How does an antibody hold a surface where opposite charges sit beside greasy side chains? Pairing with one charge can mean crowding another, and covering a hydrophobic patch can bury a polar group nearby. That is the problem posed by our target, a transcriptional regulator from Pseudoclavibacter, or possibly one domain of it.

Here is the target: MTTATTSRLEVMNRLGRAMADPSRSRILMRLLDGPDYPARLASDLGLTRQNVSNHLTCLRDCGIVVGTPEGRQTRYEIADPHLTQSLTTLVGVVLAVDEAAPCQDTSCPVPGCCEPGS

And here is our starting antibody Fv: VH: QVQLQQSGAELVKPGASVKLSCKASGYLRVLYAMHWVKQRPGQGLEWIGEIITVIGIANYNQIFEGKATLTVDKSSTTAYLQLSSLTSEDSAVYYCARADLLYEAMDYWGQGTSVTVSS VL: DIVMTQSPSSLTVTAGEKVTMTCKSSQSLTSSSDGENYLTWYQQIPGQPPKLLIYWGSTRASGVPDRFTGSGSGTDFTLTISSVQAEDLAVYYCQNYYGRVPTFGVGTKLELK

Computed backbone of the complex, before any changes:
């Protein structure tokens, strides 16, 4: 079985889909502080160990994180330092939107941007 | 456990500037914001702004734009609040507070720095 | 900016009484993305800096006694002290951090009779 290469556009789209889940985003934000373990992430984020393990497996299968066995536990970290740098900068982004104002067009397919009654 | 140690009390004249410091120590995360909060005697809490220390980007409450400047020295883990063109309205206790970026809560506070502006 | 309205402005109670104070926001603090309430409570004992009491509307910070309970969602939030102790004399502030500009309520002052 050969190792597949992922295009830059595919990387961008895959990251977007991975980050669209609040729990995965919280896990990624904690990994910006450095490598961590499923049990500690679960405790810190108020998530179950199974939920964290499922998300870490998803992130690993996407190539976003790597796991290194350390005895009885696995140490996870972001796979590529370019990603760590980019996400750290992304944390400082401010979206130019008035959340209290109703949207002009509700046909936007991006969840959370133009939801009725929000 | 995190400790925030603020600089000492300031007695300054109107029109002057002052620079307050807040040194963080203990078990620090890489990714956090340092907030600054003003409290006049017998009054409530007023948010001045924040700085995300790892990237050095500051965000201000609009009423403090032009009054306050936030900076950080990453090597010393020290954040600074500079207040310019001081008036009696600037006499207050100024707190620094660290916020975890996930929980949006100021979980550690400095002891406060008293600034008194008098002629 | 989100306006935070606290009531009452002050309370005078007897030790051991149950105390309830409210915080209302000008818009919902419940995130549609994660379902969490971005509402924080602080306690400020006279002469001391504020101290984190409750975050995410109902989660007690480390070391906060069980008698403190945060509840509510959307725009209406409540802090309850089930049996007031002498050391609970303080001003209690709510704060939103749902938008980029956090704002504080004016506080509720708790005094013992």
């Amino acid at each position: 079985m050969t190792t597949a290469t992922t295009s830059r556009l595919e990387v961008m789209n895959r990251l977007g889909r991975a980050m669209a889940d609040p729990s995965r985003s919280r896990i990624l934000m904690r990994l910006l502080d450095g490598p961590d373990y499923p049990a500690r992430l679960a405790s810190d984020l108020g998530l179950t160990r199974q939920n964290v393990s499922n998300h870490l497996t998803c992130l690993r299968d996407c190539g976003i994180v790597v796991g290194t066995p350390e005895g009885r536990q696995t140490r996870y970290e972001i796979a590529d330092p370019h990603l760590t740098q980019s996400l750290t900068t992304l944390v400082g982004v401010v979206l130019a939107v008035d959340e209290a104002a109703p949207c002009q067009d509700t046909s936007c397919p991006v969840p959370g941007c133009c939801e009725p009654g929000s | 456990q995190v400790q925030l140690q603020q600089s000492g009390a300031e007695l300054v004249k109107p029109g002057a500037s002052v620079k307050l410091s807040c040194k963080a120590s203990g078990y620090l995360r890489v990714l956090y914001a340092m907030h600054w909060v003003k409290q006049r005697p017998g009054q409530g809490l007023e948010w001045i702004g924040e700085i995300i220390t790892v990237i050095g980007i500051a965000n201000y409450n609009q009423i403090f734009e032009g009054k306050a400047t936030l900076t950080v020295d990453k090597s010393s883990t020290t954040a600074y609040l500079q207040l310019s063109s001081l008036t009696s309205e600037d006499s207050a206790v100024y707190y620094c507070a660290r916020a975890d970026l996930l929980y949006e809560a100021m979980d550690y506070w400095g002891q406060g720095t008293s600034v008194t502006v008098s002629s | 900016d989100i306006v935070m309205t606290q009531s009452p402005s002050s309370l005078t109670v007897t030790a051991g009484e149950k105390v309830t104070m409210t915080c209302k926001s000008s818009q919902s603090l419940t995130s549609s993305s994660d379902g969490e309430n971005y509402l924080t409570w602080y306690q400020q004992i006279p002469g001391q800096p504020p101290k984190l009491l409750i975050y995410w509307g109902s989660t007690r910070a480390s070391g906060v006694p069980d008698r403190f309970t945060g509840s509510g969602s959307g725009t209406d939030f409540t802090l309850t002290i089930s049996s007031v102790q002498a050391e609970d004399l303080a001003v209690y502030y709510c704060q939103n951090y749902y938008g980029r500009v956090p704002t504080f309520g004016v506080g509720t002052k708790l005094e013992l009779k």

Every structure and outcome we will see is computed, with nothing measured. H: and L: mark the antibody's heavy and light chains, and residues without a prefix are the target's. Numbering runs sequentially along each chain. Each variant is built on the working design, the best so far, and compared with it.

We begin with H:V30->D, H:L31->K and L:D34->S. The valine and leucine both hydrogen-bond to D33 through the backbone, and the leucine leans on L32. L:D34 lies against P22 and forms a salt bridge with R26. This variant ranks lower. Its placement on the target is uncertain, but losing a salt bridge and putting an acid beside D33 are plausible costs.

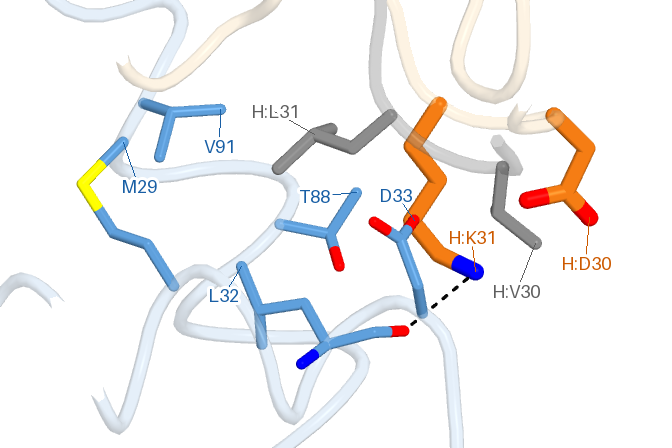
H:L31->K and H:V30->D near L32, D33 and V91, with old side chains gray, new ones orange and target residues blue. Each close-up shows one of several predicted models, with close polar atoms joined by dashes; some don't hold up in repeat predictions, and the text doesn't count them.

Next come H:N59->V, where the asparagine grazes V94, and H:L101->Y, where the leucine rests on V91. The pair is predicted to impair binding. No reliable complex emerges, so we can only guess that tyrosine is too bulky.

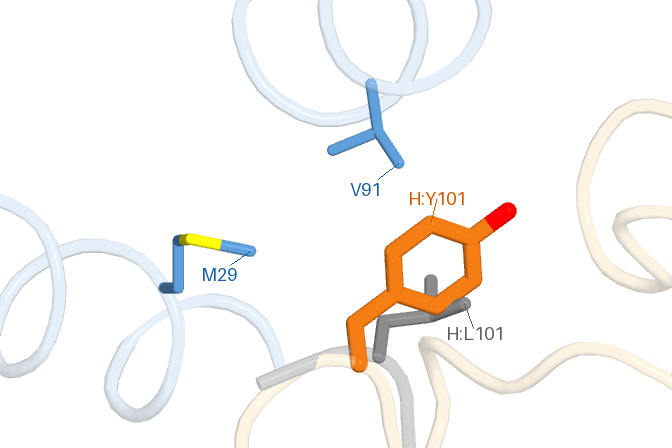
H:L101->Y beside M29 and V91.

Now take H:V54->N, H:L102->D and L:R100->F. The valine touches T88, the leucine lies across R26, M29 and R30, and the arginine meets V94. We expect a weaker binder. The modelled arrangement is unreliable, but despite the nearby arginines, aspartate may be a poor way to cover M29 and their hydrocarbon stems.

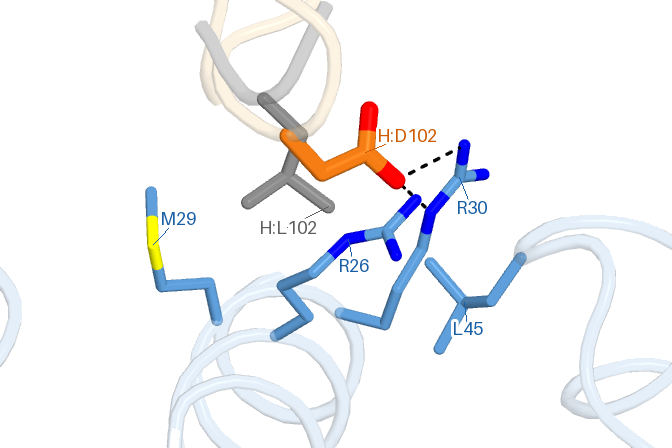
H:L102->D among R26, M29, R30 and L45.

Consider H:V30->K with H:L102->I, changing the valine against D33 and the leucine over R26, M29 and R30. This variant ranks higher and becomes the working design. Both new residues keep the old contacts, and H:I52 now reaches V91. Lysine may complement the acidic D33, and isoleucine may fit its patch more snugly, but we cannot separate the two.

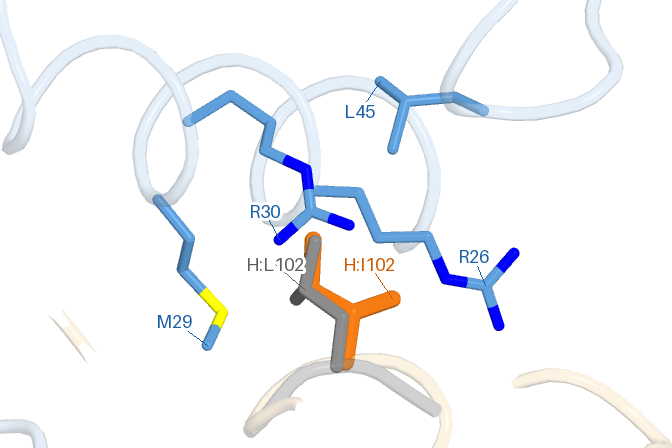
H:L102->I with R26, M29, R30 and L45.

On that background we make H:I57->K and L:G99->S. The isoleucine only brushes G92, and the glycine has no steady partner. Predicted binding improves, and we carry both forward. The lysine hydrogen-bonds to the backbone of G92, while the serine stays clear of the target. That bond is the likelier explanation, since lysine can reach and donate to a carbonyl, though an indirect effect of serine is possible.

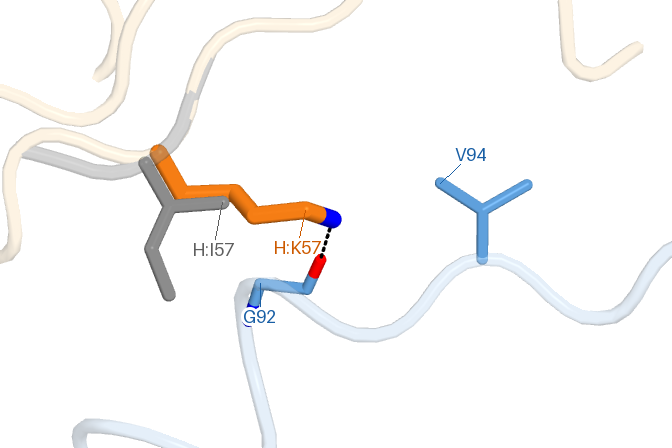
H:I57->K near G92 and V94.

What about H:I52->K, L:Y38->F and L:Y98->W? The isoleucine sits on V91, L:Y38 skims R26, and L:Y98 makes no lasting contact. This is expected to be a much weaker binder. The lysine hardly reaches V91 and G92, and neither new aromatic engages the target. H:I55 now meets V91, apparently without making up for the swap of a hydrophobic contact for a charge.

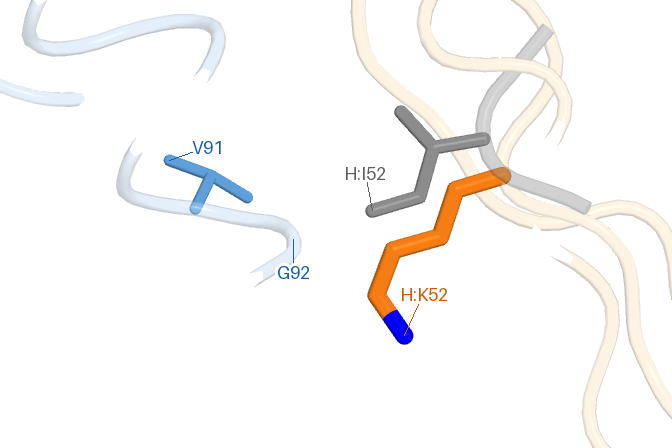
H:I52->K next to V91 and G92.

We turn to H:L31->D, H:D100->K and L:S33->M. The leucine contacts L32 and D33, the aspartate pairs with R30, and the serine just reaches P22. The variant ranks far lower. We have no trustworthy structure, but repulsion is a reasonable suspicion: lysine would face R30, and the new aspartate would lie near D33.

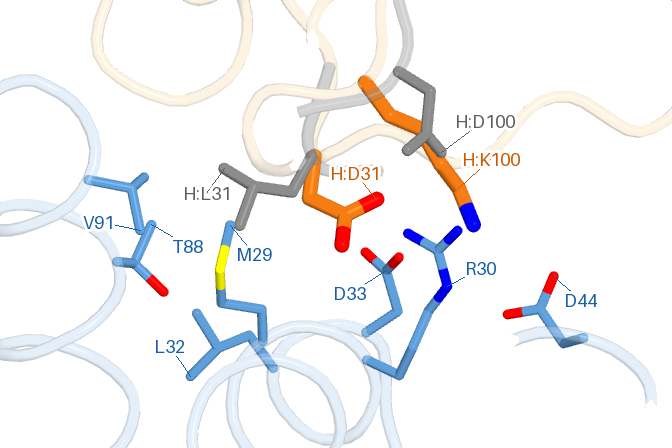
H:L31->D and H:D100->K laid onto the earlier design's pose, with R30, L32, D33 and V91.

Then we have H:I52->R and L:D34->N, replacing the isoleucine on V91 and the aspartate that covers P22 and pairs with R26. Together they are predicted to impair binding severely. The antibody finds no convincing position. Asparagine keeps roughly the shape of aspartate without its charge, and arginine puts a charge by V91, so either could be responsible.

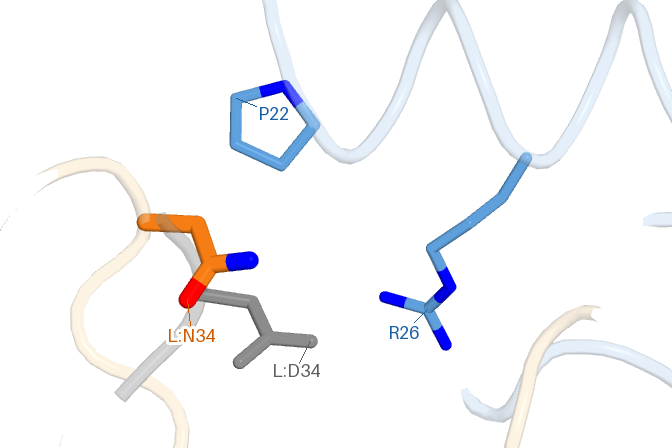
L:D34->N beside P22 and R26.

In H:L101->D with L:R100->N, the outgoing leucine lightly touches M29 and V91, and the arginine lies along V94. Again we expect a far weaker binder. The new contacts are unresolved, but an acid probably suits those nonpolar neighbours badly, and asparagine lacks arginine's reach.

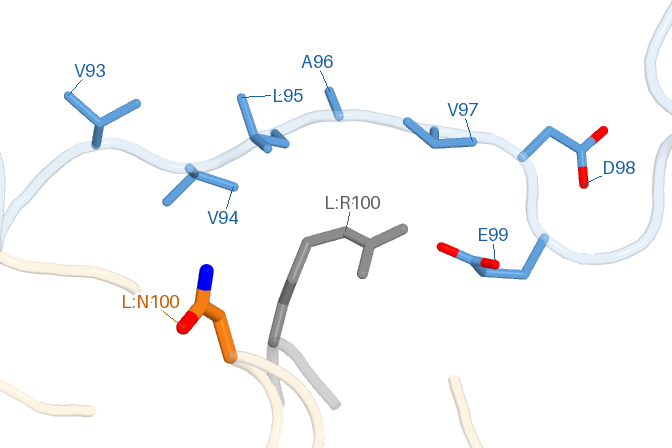
L:R100->N near the target stretch from V93 to E99.

Now look at H:R29->D and H:L101->M. The arginine lies against R30 and D33 and forms a salt bridge with D44, tolerating the like charge of R30. The leucine is marginally in touch with M29 and V91. This variant ranks lower. The salt bridge disappears, the aspartate sits close to D33, H:K30 loses its backbone bond to D33, and H:I102 loses a contact with L45. Methionine behaves much like leucine, so the charge reversal is the likelier cause.

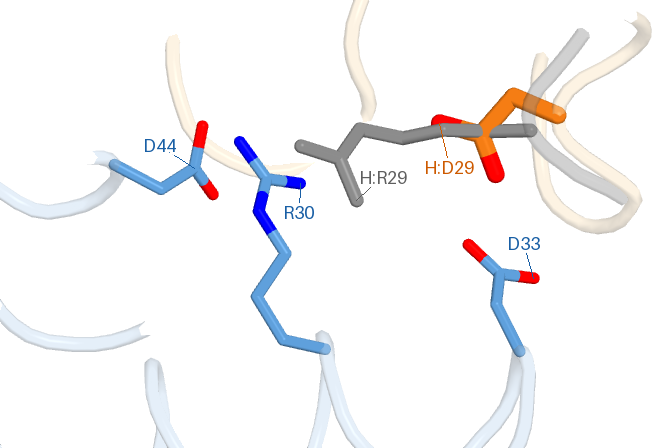
H:R29->D among R30, D33 and D44.

With H:R29->L and H:I52->L, we change the partners of D44 and V91. Predicted binding is greatly impaired. No dependable binding mode appears. Leucine cannot form the salt bridge, though the altered branching at H:52 could also matter.

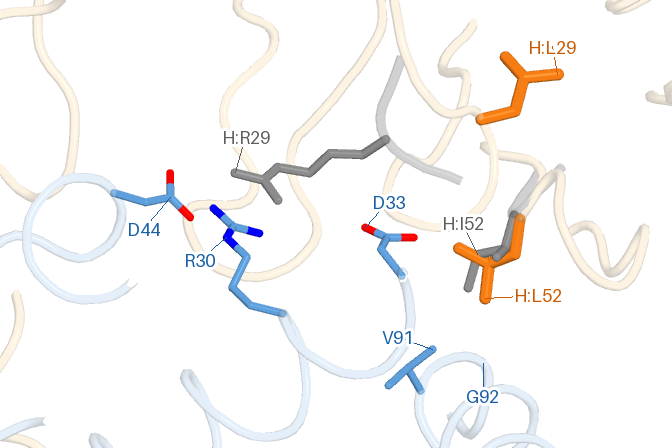
H:R29->L and H:I52->L overlaid on the earlier design's pose, with R30, D33, D44 and V91.

Next are H:V54->S and H:I102->L. The valine glances off T88, while the isoleucine covers R26, M29 and R30 and, in this comparison, L45. The result is expected to be a weaker binder. Serine keeps the faint T88 contact, and leucine keeps everything except L45. That hints that isoleucine's shape fits better, although the serine may contribute.

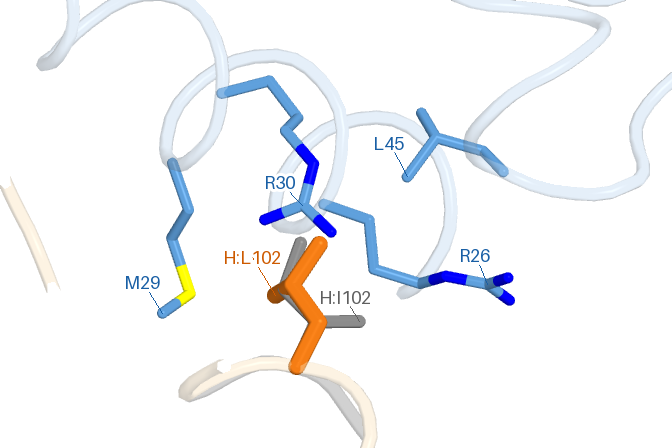
H:I102->L against R26, M29, R30 and L45.

We move to H:I55->L, L:Y98->K and L:P102->S. The isoleucine only skirts T88, T89 and G92, and neither light-chain residue holds a steady contact. This variant ranks higher, and all three changes join the working design. Leucine settles onto T88 and T89, the lysine grazes G117, and the serine remains out of contact. L:R100 also gains hydrogen bonds to the backbone of V91 and G92. Closer packing and a repositioned light-chain loop could both help.

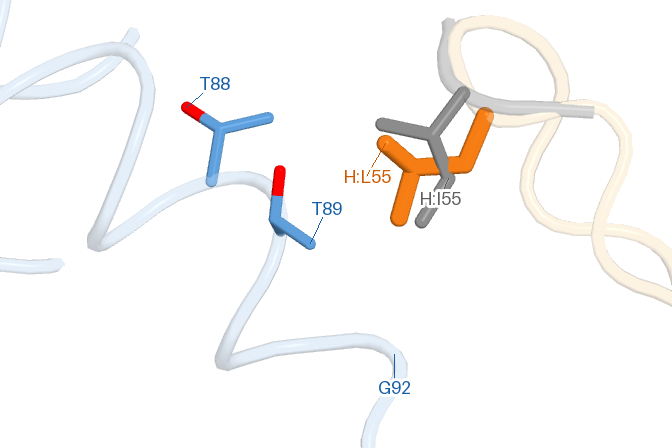
H:I55->L alongside T88, T89 and G92.

Now combine H:R29->V with H:I102->L, at the arginine paired with D44 and the isoleucine over R26, M29 and R30. We expect a much weaker binder. The predicted complex is too uncertain to read, but the missing salt bridge is again a suspect, perhaps compounded by leucine's fit.

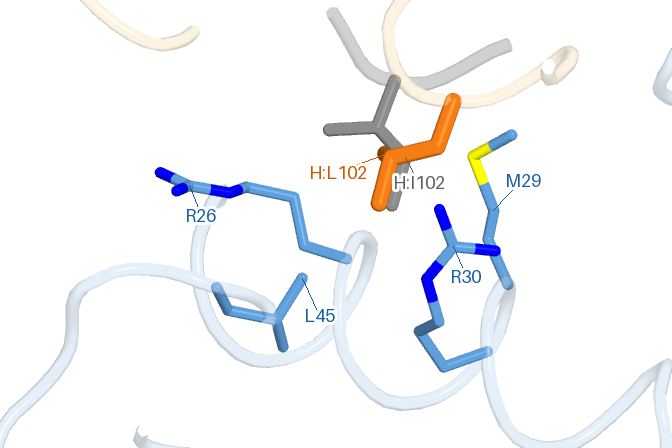
H:I102->L in this variant, with R26, M29, R30 and L45.

Take those same two residues through H:R29->Y and H:I102->N, and add L:S33->R, where the serine brushes P22. This variant ranks far lower. With no credible structure, we can only infer that losing both a charge pair and hydrophobic cover is costly.

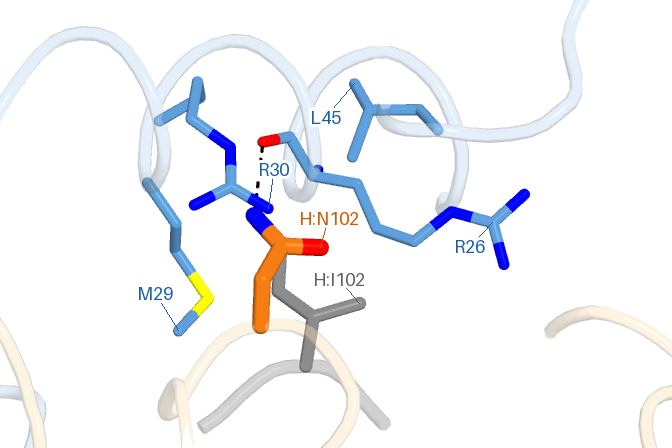
H:I102->N surrounded by R26, M29, R30 and L45.

Our best design therefore carries H:V30->K, H:I55->L, H:I57->K, H:L102->I, L:Y98->K, L:G99->S and L:P102->S. It is expected to be a much stronger binder than the start, with moderate confidence in the predicted interface.

Here is its sequence: VH: QVQLQQSGAELVKPGASVKLSCKASGYLRKLYAMHWVKQRPGQGLEWIGEIITVLGKANYNQIFEGKATLTVDKSSTTAYLQLSSLTSEDSAVYYCARADLIYEAMDYWGQGTSVTVSS VL: DIVMTQSPSSLTVTAGEKVTMTCKSSQSLTSSSDGENYLTWYQQIPGQPPKLLIYWGSTRASGVPDRFTGSGSGTDFTLTISSVQAEDLAVYYCQNYKSRVSTFGVGTKLELK

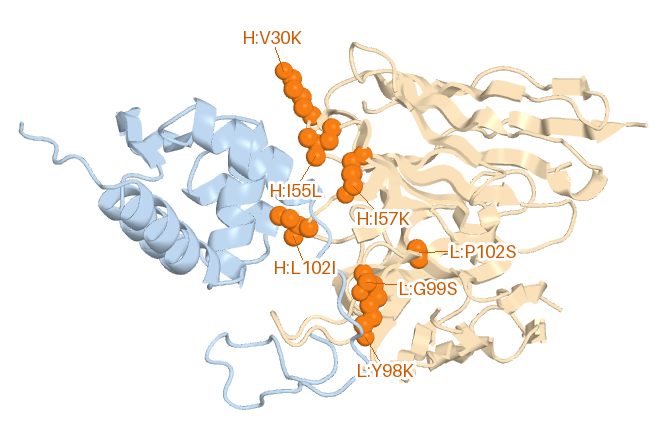
The whole final complex, with the target pale blue, the binder pale orange and side chains that differ from the start as orange spheres.

So what does this target want? Since changes always came in groups, the lessons for single positions are inferences. The predictions favor matched charges: H:R29 for D44, H:D100 for R30 and L:D34 for R26, with lysine at H:30 near D33. They favor aliphatic side chains for packing: H:I102 across R26, M29 and R30, H:L31 on L32 and V91, H:I52 on V91, and H:L55 on T88 and T89. They also favor hydrogen-bond donors with reach, H:K57 for the backbone of G92, L:R100 for that of V91 to V93, and H:Y103 for that of D44.

They argue against removing those salt bridges, bringing acids close to D33, or putting charged or polar groups at H:31, H:52, H:101 and H:102. Even among hydrophobic residues, shape seems to matter, with the predictions leaning toward isoleucine at H:102 and leucine at H:55.